User: How can a nanobody grip a site that mixes exposed hydrophobic side chains with acidic residues and glutamine-rich loops? The target is a phage tail terminator family protein from Clostridiaceae.

Target sequence: MVNKIISGISNALYNEFGEGYEIYTQQIEQGLQQPCFLIASLSPSYSLFRDKRYRFQDTIAVQYFPLQVGDYIELNQILYRLFSCLEYITVDGDLIRGANMQGEQTDNILTFKIDFDLFLYDFTKETGMEELEQKTNIME

Starting nanobody, numbered sequentially along the chain: EVQLVESGGGLVQAGGSLRLSCAASGSISDALKTGWYRQAPGKQRVVVASITKSGRTRYSNSVKGRFTISRDNAKNTVYLQMNSLKPEDTAVYYCWLKYNPIDRYWGQGTQVTVSS

Backbone model:
Amino acid sequence: MVNKIISGISNALYNEFGEGYEIYTQQIEQGLQQPCFLIASLSPSYSLFRDKRYRFQDTIAVQYFPLQVGDYIELNQILYRLFSCLEYITVDGDLIRGANMQGEQTDNILTFKIDFDLFLYDFTKETGMEELEQKTNIME
Amino acid sequence: EVQLVESGGGLVQAGGSLRLSCAASGSISDALKTGWYRQAPGKQRVVVASITKSGRTRYSNSVKGRFTISRDNAKNTVYLQMNSLKPEDTAVYYCWLKYNPIDRYWGQGTQVTVSS
């Protein structure tokens, strides 16, 4: 699930920002080409909820590294676009909605955070008669 | 599965030129980005050059002004023209491409050796 959410976020970023912005999933790459985004899963959890329903929760961070340092106007504009393009992402052909979107500017880097809270069926652990079901809880 | 095959490597004197080619089994015109990495003996792979779907190019500082990346969509091939070669350019050169923003496919590499 984590890798699928990261992929969905990367596609949403590419569709919004285009090929002028590089997208990374690991900070260990030397020589990051700016401007760029770095996507990280911060706190993935997976727990049995009830009746073979599993709850998957994660907070995803998207860091933006600008080409020019000190331009807070650009960072505010990027943040607004992130709120707009990352609220809904596509995972396995399904639209999922994030929640608790937050932005912070520290050391001329924008950090955007978003939570995903999904309910999944694990029908491989039952008789194999139930289907996988995904729900987001962001609209409660 | 996408297969990439590099060619055009070899031994060349310092100051000389080589042209690397990369043939792809998948459509290069559909790729979001294609490019070249190199790996010198005992070192990690490092970026050399890239070209986007729209044709925007980028180069590492060590090769800027000496190397030129290009592609021919009709031949489904990516090229790296390497001029004014230096001994520090000695490495295995890898072609790569992306069809999505984060995953790369790699070739087997071609050896370039620059003698002084």

Advisor: It has to cover nonpolar surface while giving buried polar groups substitutes for the water they lose. All structures and binding outcomes here are computed rather than measured, and may be mistaken.

User: Binder Asp30 in CDR1 has no steady target contact. Where does p.Asp30Ser stand relative to the starting design?

Advisor: Level with it in predicted binding. Ser30 makes no lasting contact either, which probably explains the tolerance. The start remains the best so far, the incumbent.

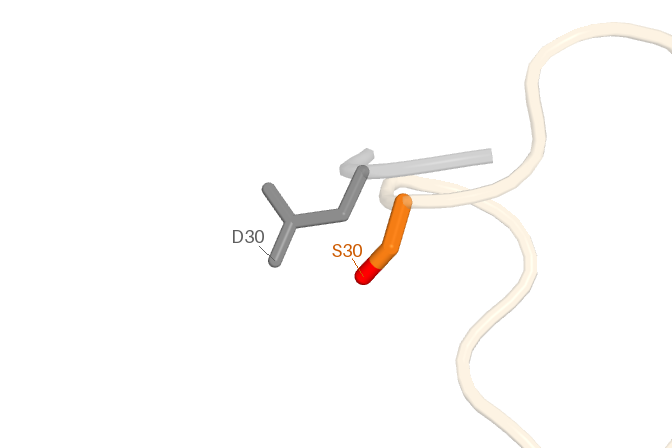
Close-up of p.Asp30Ser, with the old side chain gray and the new one orange; target residues, blue in close-ups, are too distant to appear here. Dashes in these pictures mark polar contacts in a single prediction; the text goes by what most predictions agree on, which may be fewer bonds.

User: Binder Leu32 in CDR1 rests against target Tyr14. Were the binder to carry p.Leu32Arg, how would it fare?

Advisor: Likely far worse, so Leu32 stays. No reliable pose emerges. A long, charged side chain is presumably a poor substitute for leucine against this aromatic ring.

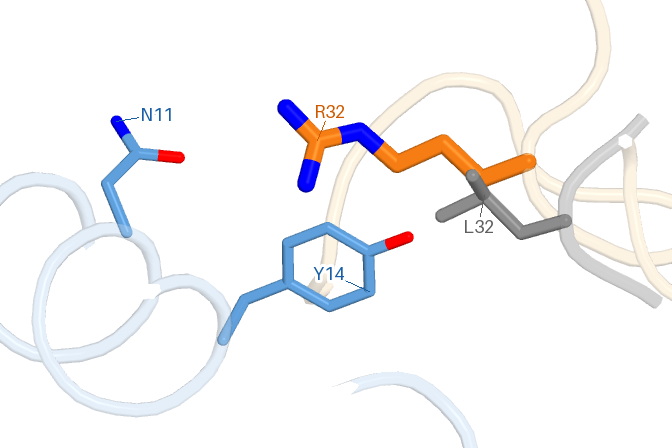
The p.Leu32Arg edit beside target Asn11 and Tyr14.

User: In CDR2, Thr52 packs against and hydrogen-bonds to target Glu19, while binder Arg56 grazes target Glu19 and Gly20. Does p.Thr52Tyr+p.Arg56Lys impair binding?

Advisor: No, it improves predicted binding and becomes the incumbent. Tyr52 keeps the packing and hydrogen-bonds to target Glu22, while Lys56 has no steady contact. Binder Arg58 gains a salt bridge to that glutamate as binder Lys98 loses one. Tyrosine's longer reach may help, but the two edits share the credit.

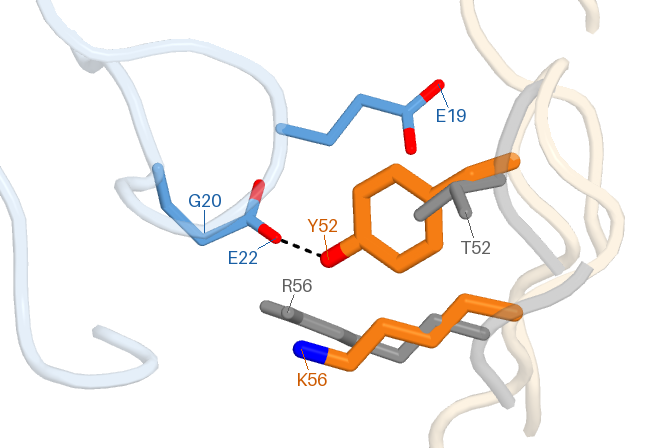
The p.Thr52Tyr+p.Arg56Lys edits beside target Glu19, Gly20 and Glu22.

User: Binder Lys53 in CDR2 only brushes target Glu19. Where does p.Lys53Phe stand against the incumbent?

Advisor: Behind it in the prediction, so Lys53 stays. Phe53 is just as marginal a contact, and binder Arg58 loses its salt bridge to target Glu22. The edit probably gives up a helpful charge near an acidic surface without burying the new ring.

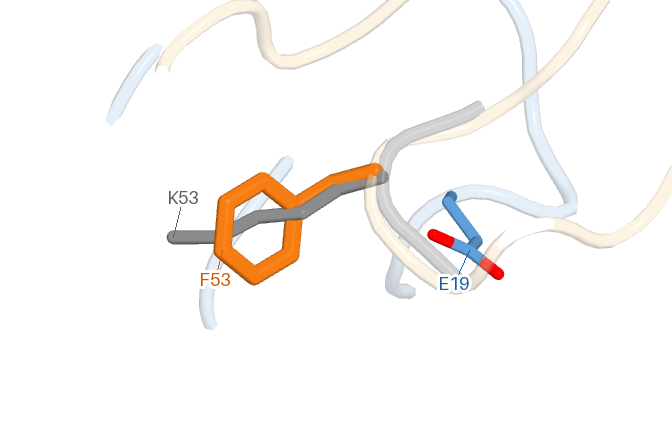
The p.Lys53Phe edit beside target Glu19.

User: Binder Tyr52 lies against target Glu19 and hydrogen-bonds to target Glu22. How would p.Tyr52Phe fare?

Advisor: Likely worse, so it is dropped. Phe52 preserves the packing but cannot make the hydrogen bond, suggesting that a ring of this size benefits from the hydroxyl.

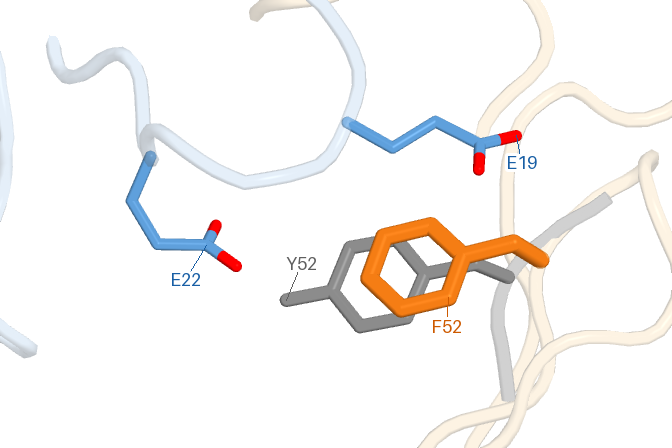
The p.Tyr52Phe edit beside target Glu19 and Glu22.

User: Besides those Tyr52 contacts, CDR2 uses Arg58 to form a salt bridge with target Glu22, pack against target Gln33 and hydrogen-bond to the target Gln34 backbone. Does p.Tyr52Arg+p.Arg58Asn impair binding?

Advisor: Yes, predicted binding is severely impaired, and neither edit is kept. The binder cannot be placed with confidence. Removing both the ring and the long reach of Arg58 plausibly undoes much of CDR2's grip, though their shares are unknown.

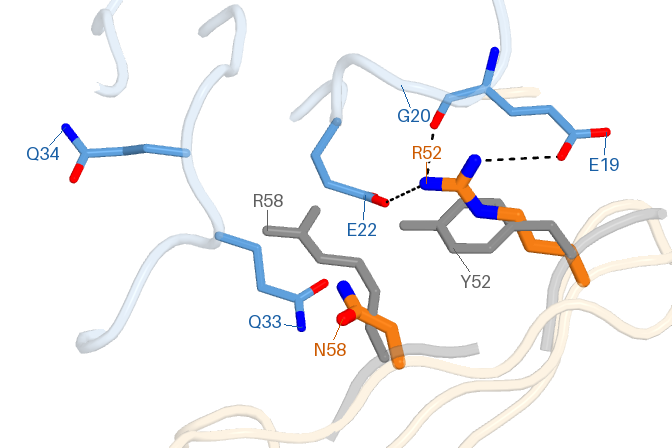
The p.Tyr52Arg+p.Arg58Asn edits beside target Glu19, Gly20, Glu22, Gln33 and Gln34.

User: In CDR3, Pro101 sits against target Ser10, Asn11 and Tyr14, and binder Ile102 against target Ile6, Ser7 and Thr25. Where does p.Pro101Ser+p.Ile102Val stand?

Advisor: Far behind the incumbent as modelled, so both edits are discarded. There is no dependable pose. Serine gives up proline's rigidity and valine shortens the nonpolar side chain, either of which could loosen the fit along the target helix.

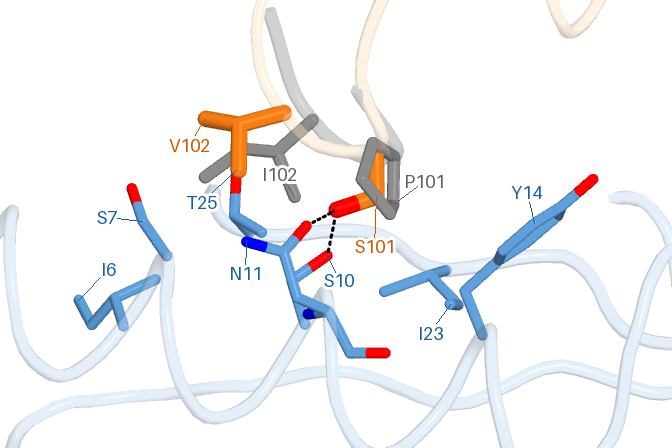
The p.Pro101Ser+p.Ile102Val edits beside target Ile6, Ser7, Ser10, Asn11, Tyr14, Ile23 and Thr25.

User: Binder Asn100 in CDR3 hardly reaches target Asn11. How would the binder fare with p.Asn100Ala?

Advisor: Likely on par with the incumbent, which stays. Ala100 has no persistent contact, so the amide seems to contribute little.

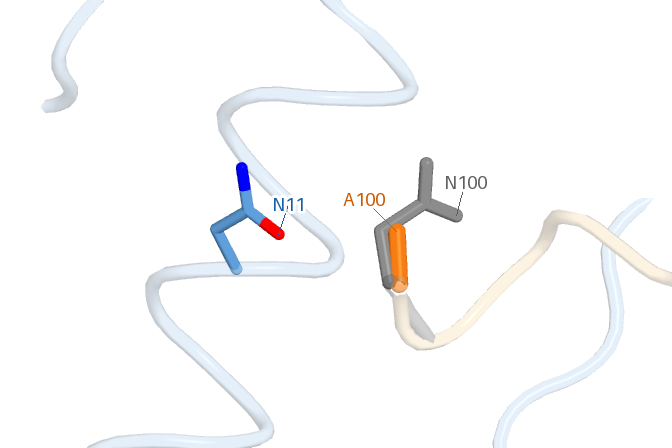
The p.Asn100Ala edit beside target Asn11.

User: Does p.Leu32Pro, replacing the leucine against target Tyr14, impair binding?

Advisor: Yes, modelled binding is greatly impaired, and Leu32 stays. No trustworthy pose results. Proline is nonpolar but shorter, and it constrains the backbone, so nonpolar character alone appears insufficient here.

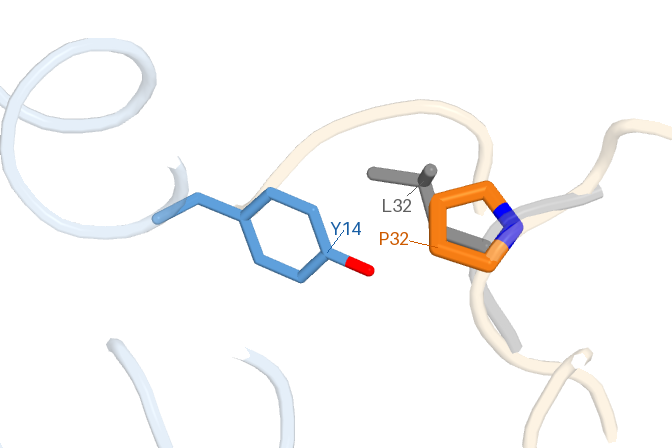
The p.Leu32Pro variant laid onto the earlier design's pose, beside target Tyr14.

User: Binder Tyr52 still packs against target Glu19 and hydrogen-bonds to target Glu22. Where does p.Tyr52Trp stand?

Advisor: Ahead in predicted binding, making it the new incumbent. Trp52 lacks that hydrogen bond but packs against both Tyr14 and Glu19 of the target. Binder Arg58 trades its contacts with target Gln33 and Gln34 for a hydrogen bond to the target Gly20 backbone. The broader ring probably compensates for the missing hydroxyl in a way phenylalanine cannot.

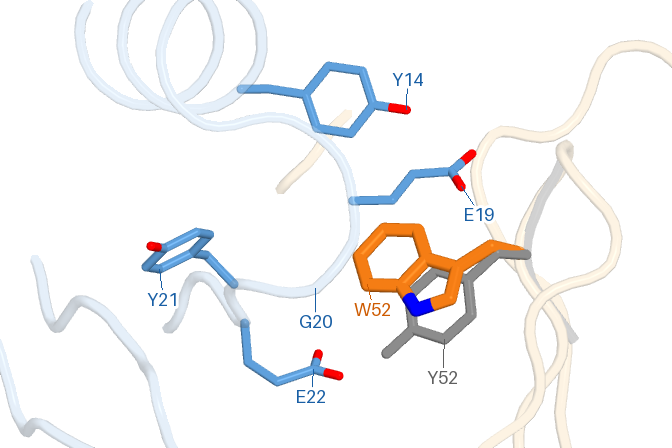
The p.Tyr52Trp edit beside target Tyr14, Glu19, Gly20, Tyr21 and Glu22.

User: Binder Ile102 nestles against target Ile6, Ser7 and Thr25. Were the binder to carry p.Ile102Phe, how would it fare?

Advisor: Likely far worse, so Ile102 stays. The pose is uncertain, but a rigid ring may be too bulky for this spot between the target's helix and strand.

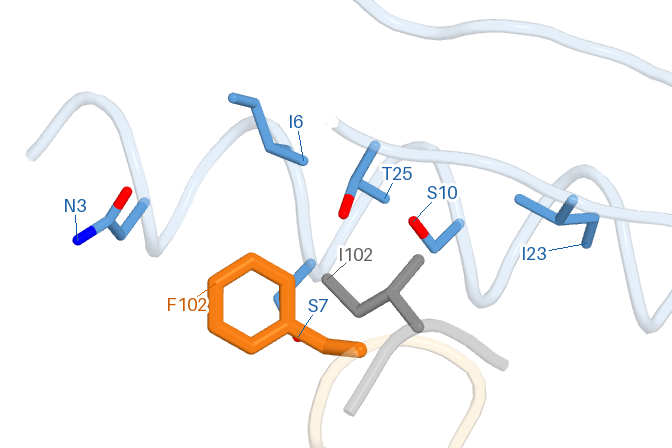
The p.Ile102Phe edit beside target Asn3, Ile6, Ser7, Ser10, Ile23 and Thr25.

User: Does p.Leu32Glu, at the contact with target Tyr14, impair binding?

Advisor: Yes, computed binding is heavily impaired, and the edit is dropped. No convincing pose is found. With both charges and proline faring badly, the position seems to need leucine's shape as well as its nonpolar surface.

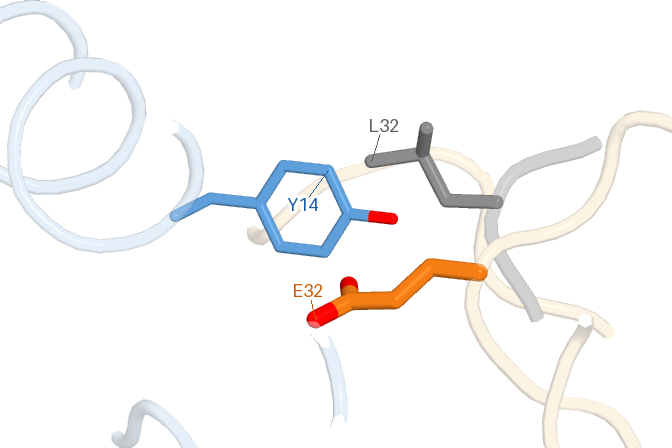
The p.Leu32Glu edit beside target Tyr14.

User: In CDR2, Ser54 hydrogen-bonds to target Glu19 through backbone and side chain. Binder Arg58 packs against target Gly20, bonds to its backbone and forms a salt bridge with target Glu22. Where does p.Ser54Arg+p.Arg58Lys stand?

Advisor: Behind the incumbent by prediction, so neither is kept. Arg54 retains the backbone bond, packs against target Glu19 and forms a salt bridge with it. Lys58 holds target Gly20 but loses its own salt bridge. The new ion pair apparently fails to repay the losses, though either edit could be responsible.

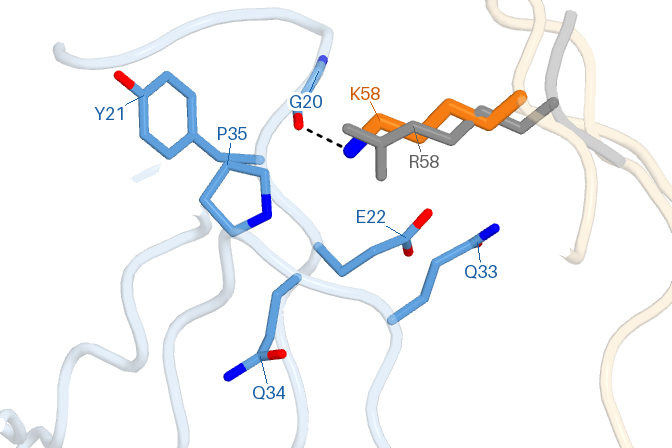
The p.Arg58Lys edit beside target Gly20, Tyr21, Glu22, Gln33, Gln34 and Pro35.

User: With binder Ile102 still against target Ile6, Ser7 and Thr25, how would p.Ile102Leu fare?

Advisor: Likely on par, so the incumbent keeps Ile102. Leu102 holds the same contacts and adds target Ser10. Aliphatic character and size probably matter more here than where the chain branches.

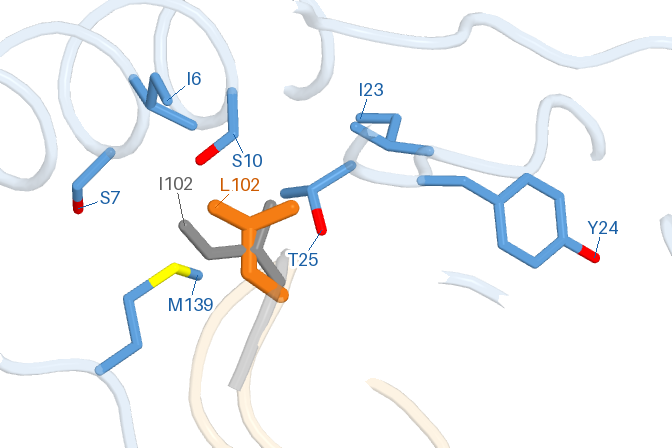
The p.Ile102Leu edit beside target Ile6, Ser7, Ser10, Ile23, Tyr24, Thr25 and Met139.

User: Binder Lys33 in CDR1 forms a salt bridge with target Glu22. Does p.Lys33Glu impair binding?

Advisor: No, it improves predicted binding and joins the incumbent. Glu33 puts a like charge near target Glu22, and binder Arg58 also loses its salt bridge there, so these charge contacts do not explain the gain. Binder Trp52 adds packing against target Gly20 and Glu22, and binder Arg58 regains the target Gln34 backbone. That rearrangement may outweigh the repulsion.

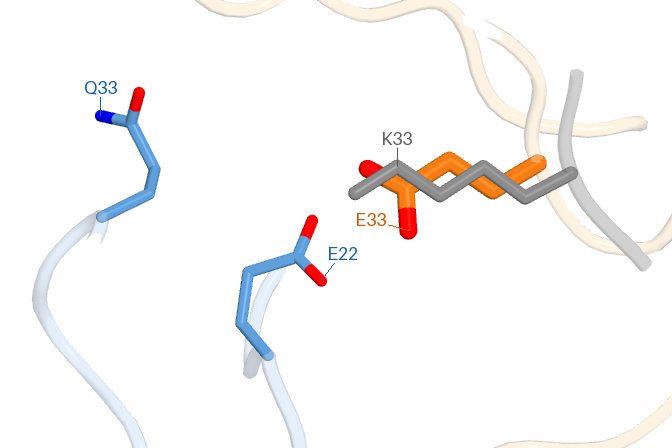
The p.Lys33Glu edit beside target Glu22 and Gln33.

User: Binder Lys53 skims target Glu19, while binder Ser54 hydrogen-bonds to it. Where does p.Lys53Arg+p.Ser54Asn stand?

Advisor: Behind as modelled, leaving the incumbent unchanged. Arg53 remains peripheral, while Asn54 keeps the hydrogen bonds and adds packing against target Glu19. The contacts offer no clear reason for the decline.

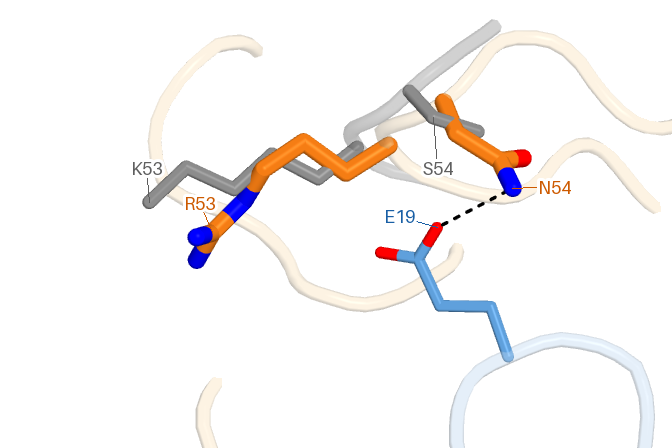
The p.Lys53Arg+p.Ser54Asn edits beside target Glu19.

User: Binder Trp52 covers target Glu19, Gly20 and Glu22. Binder Arg58 bonds to the backbones of target Gly20 and Gln34 and leans on target Gln33. How would p.Trp52Lys+p.Arg58Val fare?

Advisor: Likely worse, so both are dropped. The pose shifts. Lys52 forms a salt bridge with target Glu22, packs against target Glu19 and bonds to its backbone, but Val58 scarcely reaches target Gln33. Binder Lys98 loses the salt bridge to target Glu22 that it has in the incumbent. Charge pairing probably cannot replace the ring's breadth and arginine's hydrogen bonds together.

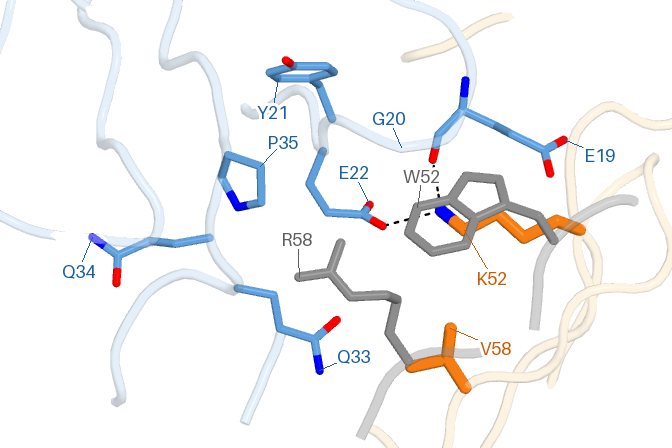
The p.Trp52Lys+p.Arg58Val edits beside target Glu19, Gly20, Tyr21, Glu22, Gln33, Gln34 and Pro35.

User: Binder Tyr59 in CDR2 makes glancing contact with target Gln33. Does p.Tyr59Trp impair binding?

Advisor: No; predicted binding is left intact, and the incumbent stays. Trp59 remains at the fringe, probably burying little more surface. Binder Tyr37 and Arg45 gain contacts with the target loop around Gly31, without evident benefit.

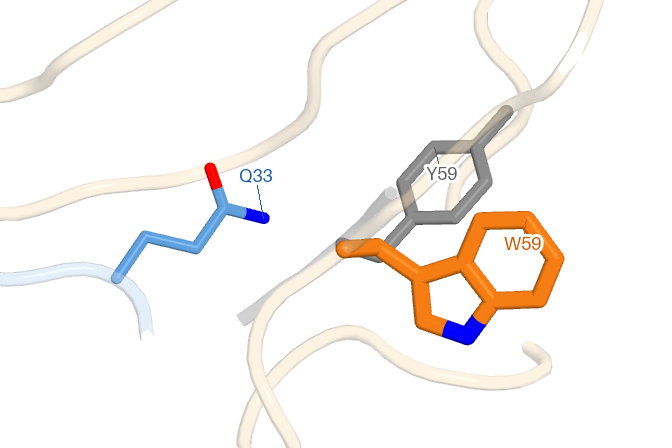
The p.Tyr59Trp edit beside target Gln33.

User: Which design comes out best overall?

Advisor: The one carrying p.Lys33Glu+p.Thr52Trp+p.Arg56Lys. It is predicted to bind far better than the start, with a confidently modelled interface.

Final sequence: EVQLVESGGGLVQAGGSLRLSCAASGSISDALETGWYRQAPGKQRVVVASIWKSGKTRYSNSVKGRFTISRDNAKNTVYLQMNSLKPEDTAVYYCWLKYNPIDRYWGQGTQVTVSS

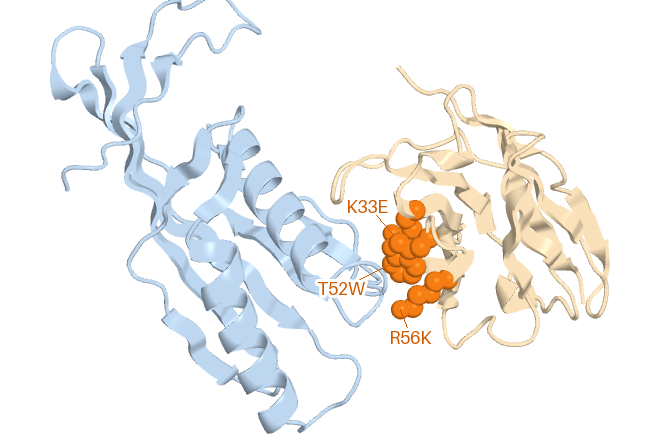
The whole final complex, with the target pale blue, the binder pale orange and side chains that differ from the start as orange spheres.

User: What does this target want from a binder?

Advisor: Along the target helix, the predictions favor well-fitted nonpolar side chains: binder Leu32 against target Tyr14, and binder Pro101 followed by isoleucine or leucine at 102. Proline's role is less certain, since it changes only in a pair.

At the acidic stretch around target Glu19 and Glu22, they favor tryptophan at binder position 52, then tyrosine, then phenylalanine. Binder Ser54 and Arg58 supply hydrogen bonds and seem worth keeping, although that evidence also comes from paired edits. Glutamate is preferred to lysine at binder position 33, while binder Lys98 and Arg104 pair with target Glu22 in the final model. Framework Gln44 and Val47 rest against target Gln30 and Gln33, respectively, and binder positions 30, 59 and 100 tolerate the edits tried.

On the binder, the predictions argue against charge or proline at 32, phenylalanine at 53 or 102, and giving up broad packing and backbone hydrogen bonds for the sake of a salt bridge.